# Mutating an antibody Fv against RNA polymerase subunit Rpo4

The target is DNA-directed RNA polymerase subunit Rpo4, from the TACK group: MEKKIIKRPITMAEAKEILERINFEEADQIQKRTIDYLIKFTKIDSKKAQKIKERLIKEAELTEEEAIEVINIFPASIMELNTIIAGWKKIFSTEKKKLILNILKEEKSKGE

The starting Fv, numbered sequentially along each chain (H: heavy, L: light, no prefix for target residues): VH: QVQLQHSGGGLEQPGGSLRISCAASGFTFSSSAMSWVRQAPGKGLQWVSTITGGESRTHYADSVRGRFTVSRDTSKNMVYLQMNSLRVEDTALYYCVKESDDGAFWGQGTLVTVSS VL: DIQMTQSPATLSVSPGETVTLSCRASQSVDFEVAWYRHKAGQAPMILVSGNSGRASGAPARFSGSGYGTEFTLTITSLQSEDFAVYYCLQDLDDPWTFGQGTKVEVK

Folding the sequences together gives this model.
């Protein structure tokens, strides 16, 4: 019997942390390109990303997938957030949008 | 079935104080933003104050800042508006409002009258 | 403060007509405008929220449109309960601001 593979969504910050454990000299060319991309575009470290994900799910009632998408894009304004939400076919109150943005801002600024 | 029940309205003199209340049921109170909106006689709607869910941040219209305080009691599912230094122009029907993702829920309002 | 300006101030119409109400913001509010119907003696009822989406429970004859600074509410086949005052609201920035209202009355 083959092993069961369990897939779960992860943030870019978590993917960066996993891939950075790979010895760079042993990494293949696809891994090296992926690591370079993540270094350039990951907005926060994985510990902060995990905390943000927990808060977005609990306080803003997002699904895990929705929370990960928000974390990966890391919107700074309601306009940017509205672009993300448009793909979800959901309507969010303005207050929930502000809550989402405040969670991102607050957790990013901790420990600086 | 969101329900918002008002209490605490009445008559007060200028310079006096009054607390109005809104009892909430049918939703997760501690994570919900709650607002106060008022309508003076013959006038339109005016936002007064909001208390956010989560960290319970408070926001106020300029006309009431420093005089009114919004608060909540999560154990009782209550939202309060403490109104100090009342003025005649604070006379209005006061509504508590719960914003939801696909709409808003309004209580029936409570009347506050400020006159000498 | 963001000012919301509604037009017309009063509209005299017959049942069954289609009407369009306008709301202009003094600066961009993106999609963050809601429309309310307020009948005397009742709590305001939300009709349209955000991205021009009809609010849950609002009759299908109501539709909203707009982005940035210019917004409209359209009521098709106006019913007797639609003779009321209508407000637009922006809640993008504090303070929340309502328009001054449009009164829709029977001709």
């Amino acid at each position: 019997m083959e092993k069961k593979i369990i897939k779960r969504p992860i943030t870019m910050a978590e993917a960066k942390e996993i891939l950075e454990r790979i010895n760079f000299e042993e990494a293949d060319q696809i891994q090296k390109r992926t690591i370079d991309y993540l270094i350039k575009f990951t907005k926060i470290d994985s510990k902060k990303a995990q905390k943000i994900k927990e808060r977005l799910i609990k306080e803003a009632e997002l699904t895990e997938e929705e929370a990960i998408e928000v974390i990966n894009i890391f919107p700074a304004s309601i306009m940017e957030l509205n672009t993300i939400i448009a793909g979800w076919k959901k309507i969010f109150s303005t207050e929930k949008k502000k809550l989402i943005l405040n969670i991102l801002k607050e957790e990013k600024s901790k420990g600086e | 079935q969101v329900q918002l029940q008002h209490s605490g309205g009445g008559l007060e003199q200028p310079g006096g104080s009054l607390r109005i209340s809104c009892a909430a049921s049918g939703f997760t109170f501690s994570s919900s933003a709650m607002s106060w909106v008022r309508q003076a006689p013959g006038k339109g709607l005016q936002w007064v104050s909001t208390i956010t869910g989560g960290e319970s941040r408070t926001h106020y219209a300029d006309s009431v800042r420093g005089r009114f305080t919004v608060s909540r009691d999560t154990s009782k599912n209550m939202v309060y508006l403490q109104m100090n230094s009342l003025r005649v122009e604070d006379t209005a029907l006061y509504y508590c409002v719960k914003e939801s993702d696909d709409g808003a829920f309004w209580g029936q309002g409570t009347l506050v009258t400020v006159s000498s | 403060d963001i000012q919301m300006t509604q037009s017309p101030a009063t509209l005299s119409v017959s049942p069954g007509e289609t009407v369009t109400l306008s709301c202009r913001a003094s600066q961009s509010v993106d999609f963050e405008v809601a429309w309310y119907r307020h009948k005397a003696g009742q709590a305001p009822m939300i009709l349209v929220s955000g991205n021009s989406g009809r609010a849950s429970g609002a009759p299908a004859r109501f539709s909203g449109s707009g982005y940035g600074t210019e917004f409209t509410l359209t009521i098709t086949s106006l019913q007797s309960e639609d003779f009321a005052v209508y407000y637009c609201l922006q809640d993008l920035d504090d303070p929340w601001t309502f328009g001054q209202g449009t009164k829709v009355e029977v001709k």

Every structure and outcome here comes from computational prediction, and none is measured.

## Design 1: L:D93Y and L:D94W

With L:D93Y and L:D94W, the Fv ranks worse than the start. Two acids in CDR-L3 become large aromatics, but neither version is placed reliably on the target, so contacts cannot explain the drop. The start remains the working design.

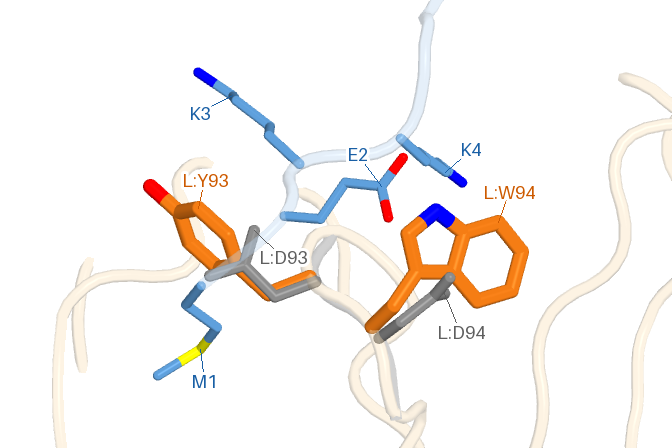
L:D93Y and L:D94W near target Met1, Glu2, Lys3 and Lys4, with the old binder overlaid on the new pose, old side chains in gray, new ones in orange and target residues in blue. Throughout, dashed lines are the polar contacts of just the one model drawn; the discussion ignores those that don't recur across predictions.

## Design 2: H:T52I and H:E99N

H:T52I plus H:E99N also ranks worse. The first mutation makes a CDR-H2 position hydrophobic, and the second removes a charge from CDR-H3. The Fv's position stays uncertain, leaving no interactions to compare, and both are dropped.

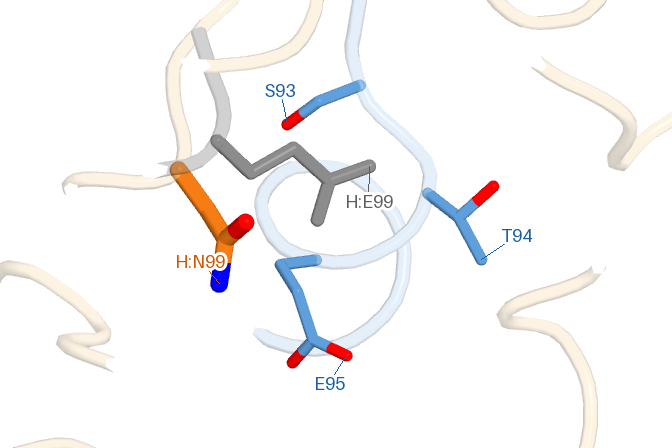
H:E99N beside target Ser93, Thr94 and Glu95.

## Design 3: H:S31T and L:L92F

Pairing H:S31T with L:L92F gives a design that ranks worse. It adds a methyl group in CDR-H1 and an aromatic ring in CDR-L3, again without a trustworthy binding geometry. The starting sequence stays.

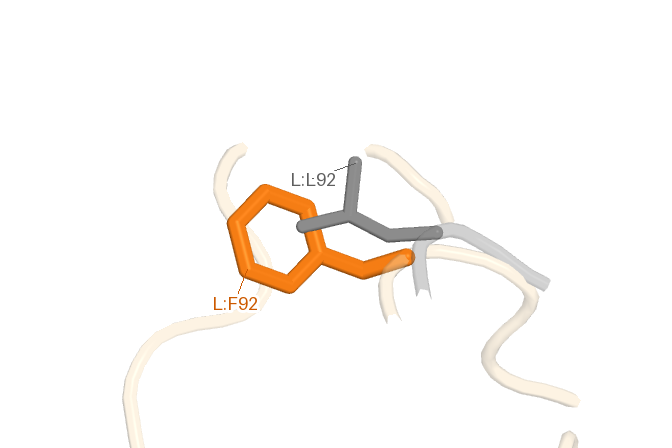
L:L92F with the old binder overlaid on the new pose and no target residue near enough to draw.

## Design 4: H:E99P and L:F31Q

The combination of H:E99P and L:F31Q ranks better, and the Fv now settles into a defined position. H:Pro99 in CDR-H3 rests against target Glu95, while L:Gln31 in CDR-L1 lies against Asn82.

Proline removes an acid that might repel Glu95 and stiffens the loop, and glutamine is a plausible partner for a polar asparagine. Charge removal may not be the whole story, since design 2 also neutralizes H:Glu99. Neither mutation can take the credit alone, and both enter the working design.

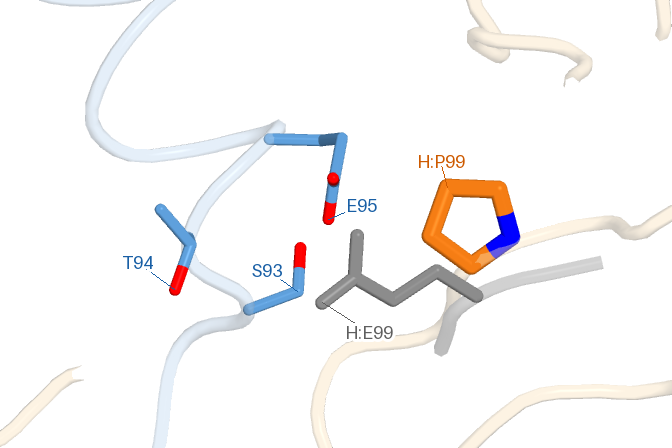
H:E99P beside target Ser93, Thr94 and Glu95.

## Design 5: H:A33S, H:R57S and L:D91Q

Together, H:A33S, H:R57S and L:D91Q rank worse. In the working design, H:Ala33 touches Glu95 and H:Arg57 forms a salt bridge with Glu106. L:Asp91 sits against Thr94, hydrogen bonds to it, and reaches Lys98 through a backbone hydrogen bond. With all three changed, the placement becomes unreliable and the cause cannot be singled out. None is kept.

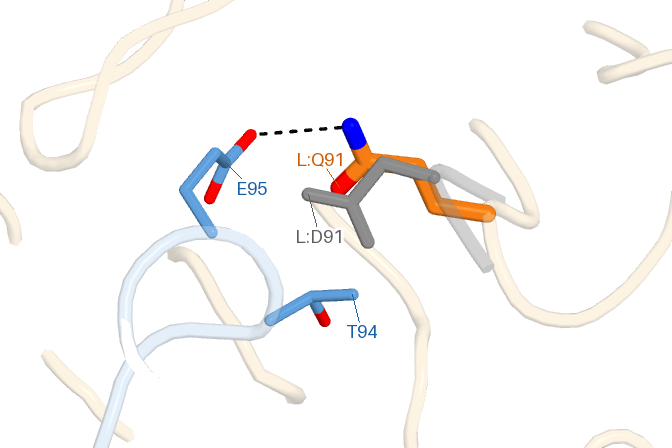
L:D91Q next to target Thr94 and Glu95.

## Design 6: H:S31Y and L:D91Q

H:S31Y with L:D91Q ranks about the same as the working design. H:Ser31 touches only Glu59, whereas the longer tyrosine lies against both Lys58 and Glu59 and hydrogen bonds to Lys58. L:Gln91 loses the hydrogen bond to Thr94 but retains the packing there and the backbone bond to Lys98.

Nearby, CDR-H3 rearranges its hydrogen bonds with Ser93, H:Asp101 leaves Phe92, and H:Ala33 leaves Glu95. Gains and losses may simply cancel. Design 4 remains the working design.

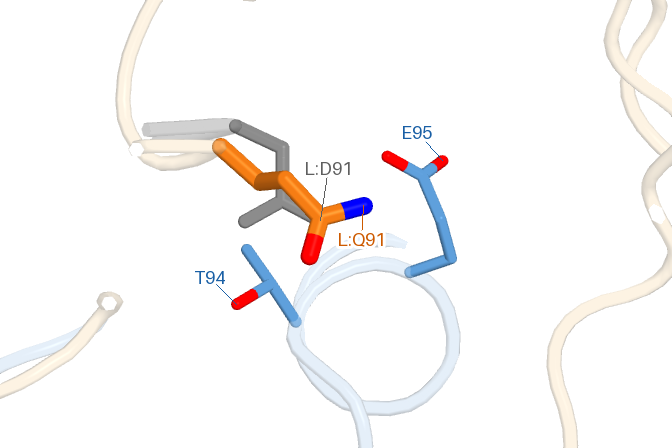
L:D91Q with target Thr94 and Glu95.

## Design 7: H:T52L and L:D91Q

Combining H:T52L and L:D91Q ranks far worse. H:Thr52 has no consistent target contact to lose, while L:Asp91 engages Thr94 and Lys98. The variant has no dependable placement. Design 6 tolerates L:D91Q, which suggests a problem with leucine in this particular background, though the contacts do not show one. The pair is discarded.

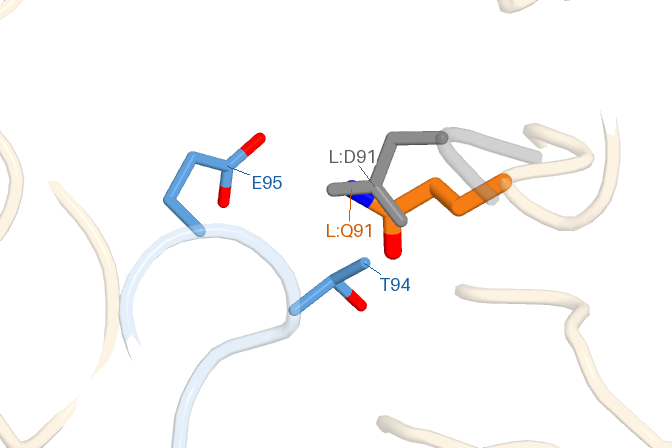
L:D91Q superimposed on the earlier design's pose, near target Thr94 and Glu95.

## Design 8: H:R57K and L:Q31E

With H:R57K and L:Q31E, the design ranks far worse and its position is no longer well defined. Lysine retains the charge that H:Arg57 presents to Glu106 but has different reach and hydrogen-bonding geometry. Glutamate at L:31, where glutamine touches Asn82, creates three consecutive acids with L:Asp30 and L:Glu32. Either change could be responsible, and neither carries forward.

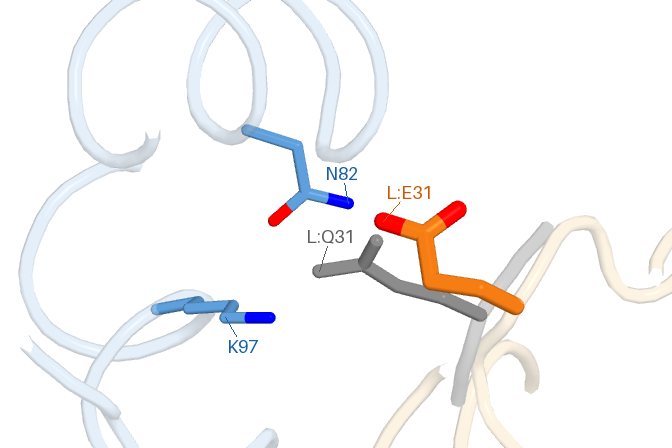
L:Q31E superimposed on the earlier design's pose, near target Asn82 and Lys97.

## Design 9: H:E55G and L:D91L

H:E55G alongside L:D91L ranks far worse, with no reliable placement. H:Glu55 lies near Glu106, so removing it might relieve repulsion, but glycine also loosens CDR-H2. Leucine at L:91 cannot form aspartate's side-chain hydrogen bond to Thr94 and brings a greasy group into a polar site. These are only possible causes. The working design is unchanged.

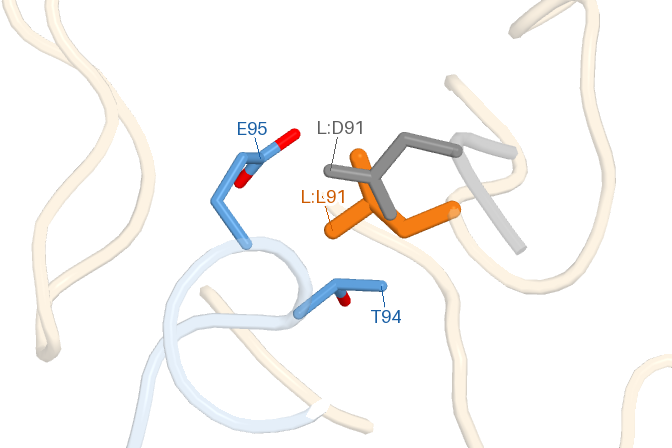
L:D91L superimposed on the earlier design's pose, near target Thr94 and Glu95.

## Design 10: H:S31Y, L:D91Q and L:W96E

The trio H:S31Y, L:D91Q and L:W96E ranks better. The first two make the same contacts as in design 6, so the comparison points to L:W96E, at least in their company. L:Trp96 in CDR-L3 only leans on Glu95, while L:Glu96 forms a salt bridge with Lys98.

That bridge appears to outweigh having the new acid near Glu95, and neutral L:Gln91 may help by limiting the local negative charge. There are other costs: H:Arg57 now sits near the positive Lys105, H:Asp101 loses Phe92 and its bond to the Ser93 backbone, and L:Leu92 loses a backbone bond to Lys98. All three mutations join the working design.

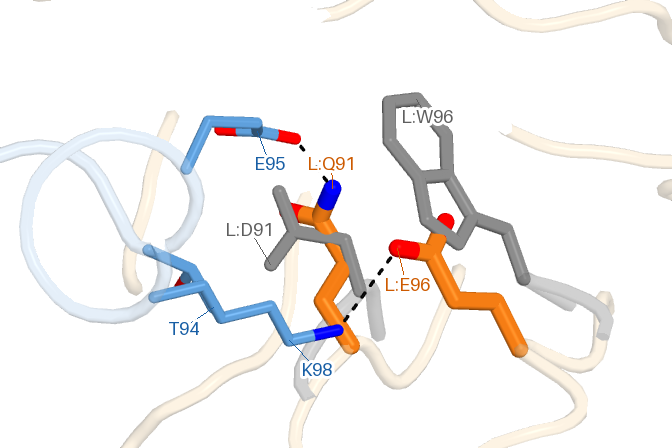
L:D91Q and L:W96E around target Thr94, Glu95 and Lys98.

## Design 11: H:D101P and L:E96T

Introducing H:D101P and L:E96T yields a design that ranks far worse and cannot be placed with confidence. H:Asp101 packs against Lys96 and forms a salt bridge with it, and L:Glu96 pairs with Lys98. Each also has a target acid nearby, Glu61 and Glu95 respectively. Losing both bridges probably costs more than easing those repulsions returns, although proline could also distort CDR-H3. Both acids stay.

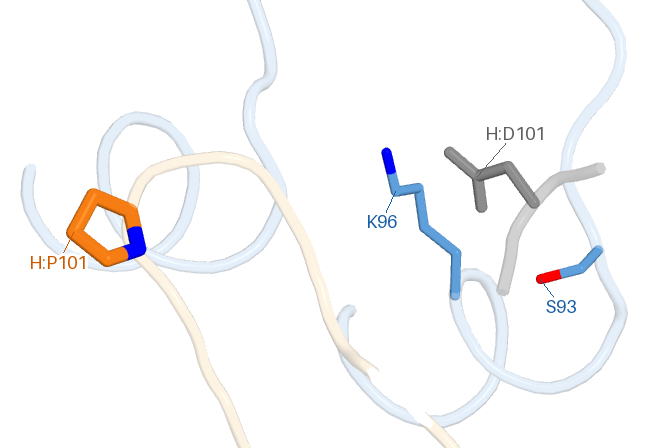
H:D101P superimposed on the earlier design's pose, near target Ser93 and Lys96.

## Design 12: H:S56K and L:E32H

H:S56K and L:E32H together rank far worse, leaving the placement uncertain. H:Ser56 has no regular partner on the target. L:Glu32 has several: it lies against Ile78 and Thr94, hydrogen bonds to Asn82 and Thr94, and forms a salt bridge with Lys97. A mostly neutral histidine ring is unlikely to reproduce that network, making it the likelier cause, though the added lysine is not tested separately. Both are dropped.

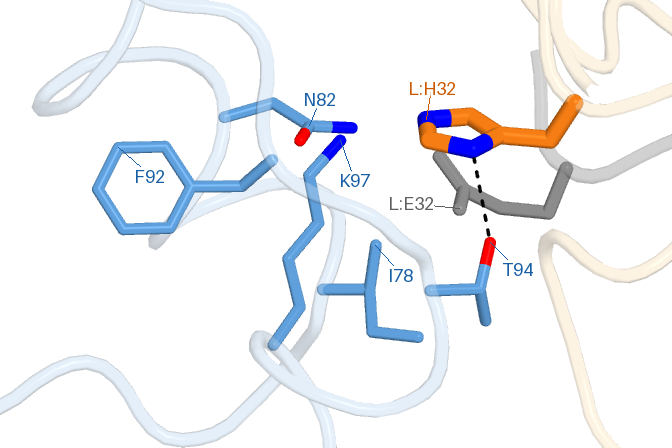
L:E32H among target Ile78, Asn82, Phe92, Thr94 and Lys97.

## Design 13: L:D30G and L:Q91D

L:D30G with the reversion L:Q91D ranks worse. L:Asp30 rests on Met79 and hydrogen bonds to Asn82, whereas glycine only grazes Met79. L:Asp91 regains its hydrogen bond to Thr94 but places a negative charge near Glu95.

The L:Glu96 bridge to Lys98 and the H:Tyr31 hydrogen bond to Lys58 both disappear. Acids at both L:91 and L:96 may be too much beside Glu95, but the lost L:Asp30 contacts could matter equally. Design 10 remains the working design.

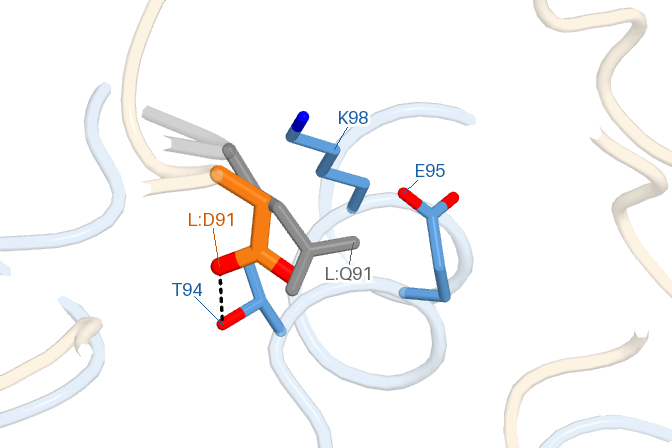
L:Q91D near target Thr94, Glu95 and Lys98.

## Design 14: H:T52L and H:R57S

Changing CDR-H2 with H:T52L and H:R57S gives a design that ranks far better. H:Thr52 just brushes Asn102, while leucine lies against Glu95 and Lys98, whose side chains offer nonpolar stretches despite their charged tips. H:Ser57 hydrogen bonds to Asn102 and removes the positive charge that arginine holds near Lys105.

H:Glu55 also gains salt bridges with Arg55 and Lys110, although it comes close to Glu107, and L:Glu32 loses its packing against Thr94.

Each mutation appears earlier in a design that ranks worse (5) or far worse (7). Perhaps the small serine makes room for leucine, or the pair depends on the changes from design 10. Both go into the working design.

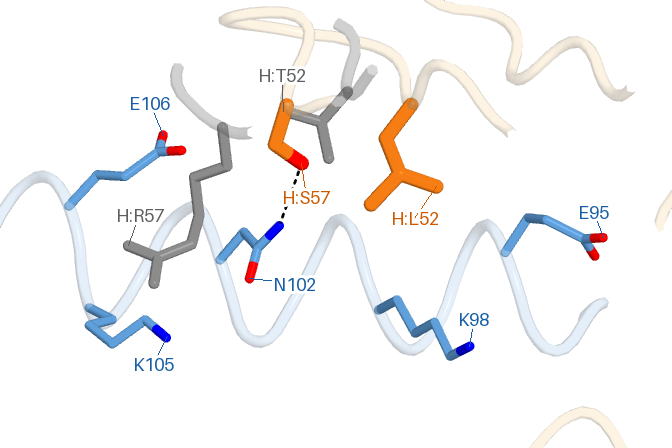
H:T52L and H:R57S with target Glu95, Lys98, Asn102, Lys105 and Glu106.

## Design 15: H:S57T, L:D30W and L:D94E

With H:S57T, L:D30W and L:D94E, the Fv ranks about the same. H:Thr57 preserves the hydrogen bond to Asn102 and adds one to Glu106. L:Trp30 still touches Met79 but gives up the bond to Asn82, and L:Glu94 maintains aspartate's salt bridge with Lys98.

Elsewhere, L:Asn51 gains hydrogen bonds to Thr94 and Lys97, and L:Ser52 meets Ile91. H:Leu52 loses Glu95, and H:Asp101 moves away from Glu61 and stops packing against Lys96. The exchanges seem to balance, and the mutations are not kept.

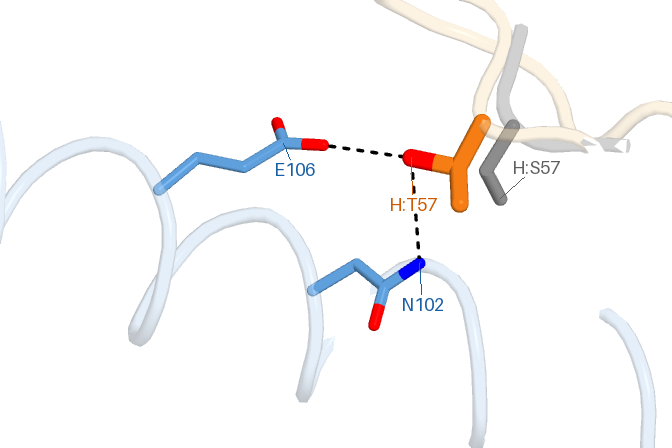
H:S57T beside target Asn102 and Glu106.

## The final design and what Rpo4 favors

Design 14 is the best overall. It ranks far better than the start, with moderate confidence in its predicted interface, and carries H:S31Y, H:T52L, H:R57S, H:E99P, L:F31Q, L:D91Q and L:W96E.

Final sequence: VH: QVQLQHSGGGLEQPGGSLRISCAASGFTFSYSAMSWVRQAPGKGLQWVSTILGGESSTHYADSVRGRFTVSRDTSKNMVYLQMNSLRVEDTALYYCVKPSDDGAFWGQGTLVTVSS VL: DIQMTQSPATLSVSPGETVTLSCRASQSVDQEVAWYRHKAGQAPMILVSGNSGRASGAPARFSGSGYGTEFTLTITSLQSEDFAVYYCLQQLDDPETFGQGTKVEVK

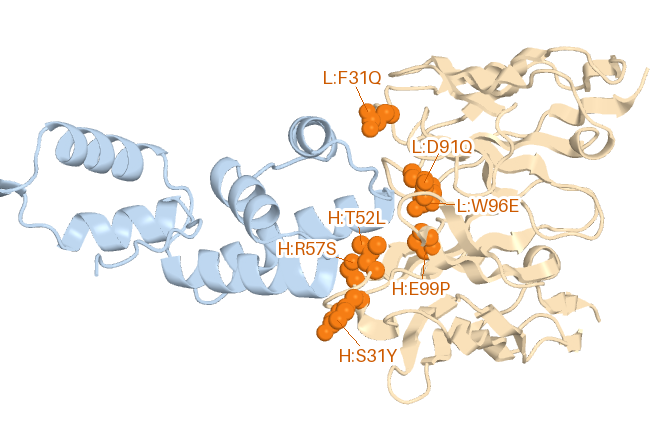
The final complex, with the target in pale blue, the binder in pale orange and the side chains that differ from the start as orange spheres.

The predictions favor acids facing the basic residues of this largely helical surface: L:Glu32 for Lys97, L:Asp94 and L:Glu96 for Lys98, H:Asp101 for Lys96, and H:Glu55 for Arg55 and Lys110. Around target Glu95 they favor mostly uncharged residues, with H:Ala33, H:Leu52 and H:Pro99 packing against it and L:Gln91 hydrogen bonding to it.

Toward the edges, the preferred design has a small hydroxyl side chain at H:57 for Asn102, tyrosine at H:31 for Lys58 and Glu59, and polar residues at L:30 to L:32 for Asn82. L:Leu92 supplies a hydrophobic contact with Ile78.

The predictions disfavor designs that remove the lysine-pairing acids, crowd more negative charge beside Glu95, or put glycine at H:55 or L:30. Extra contacts alone do not ensure a better rank. Because mutations are tried in groups, these preferences apply most safely to combinations, such as leucine at H:52 together with serine at H:57.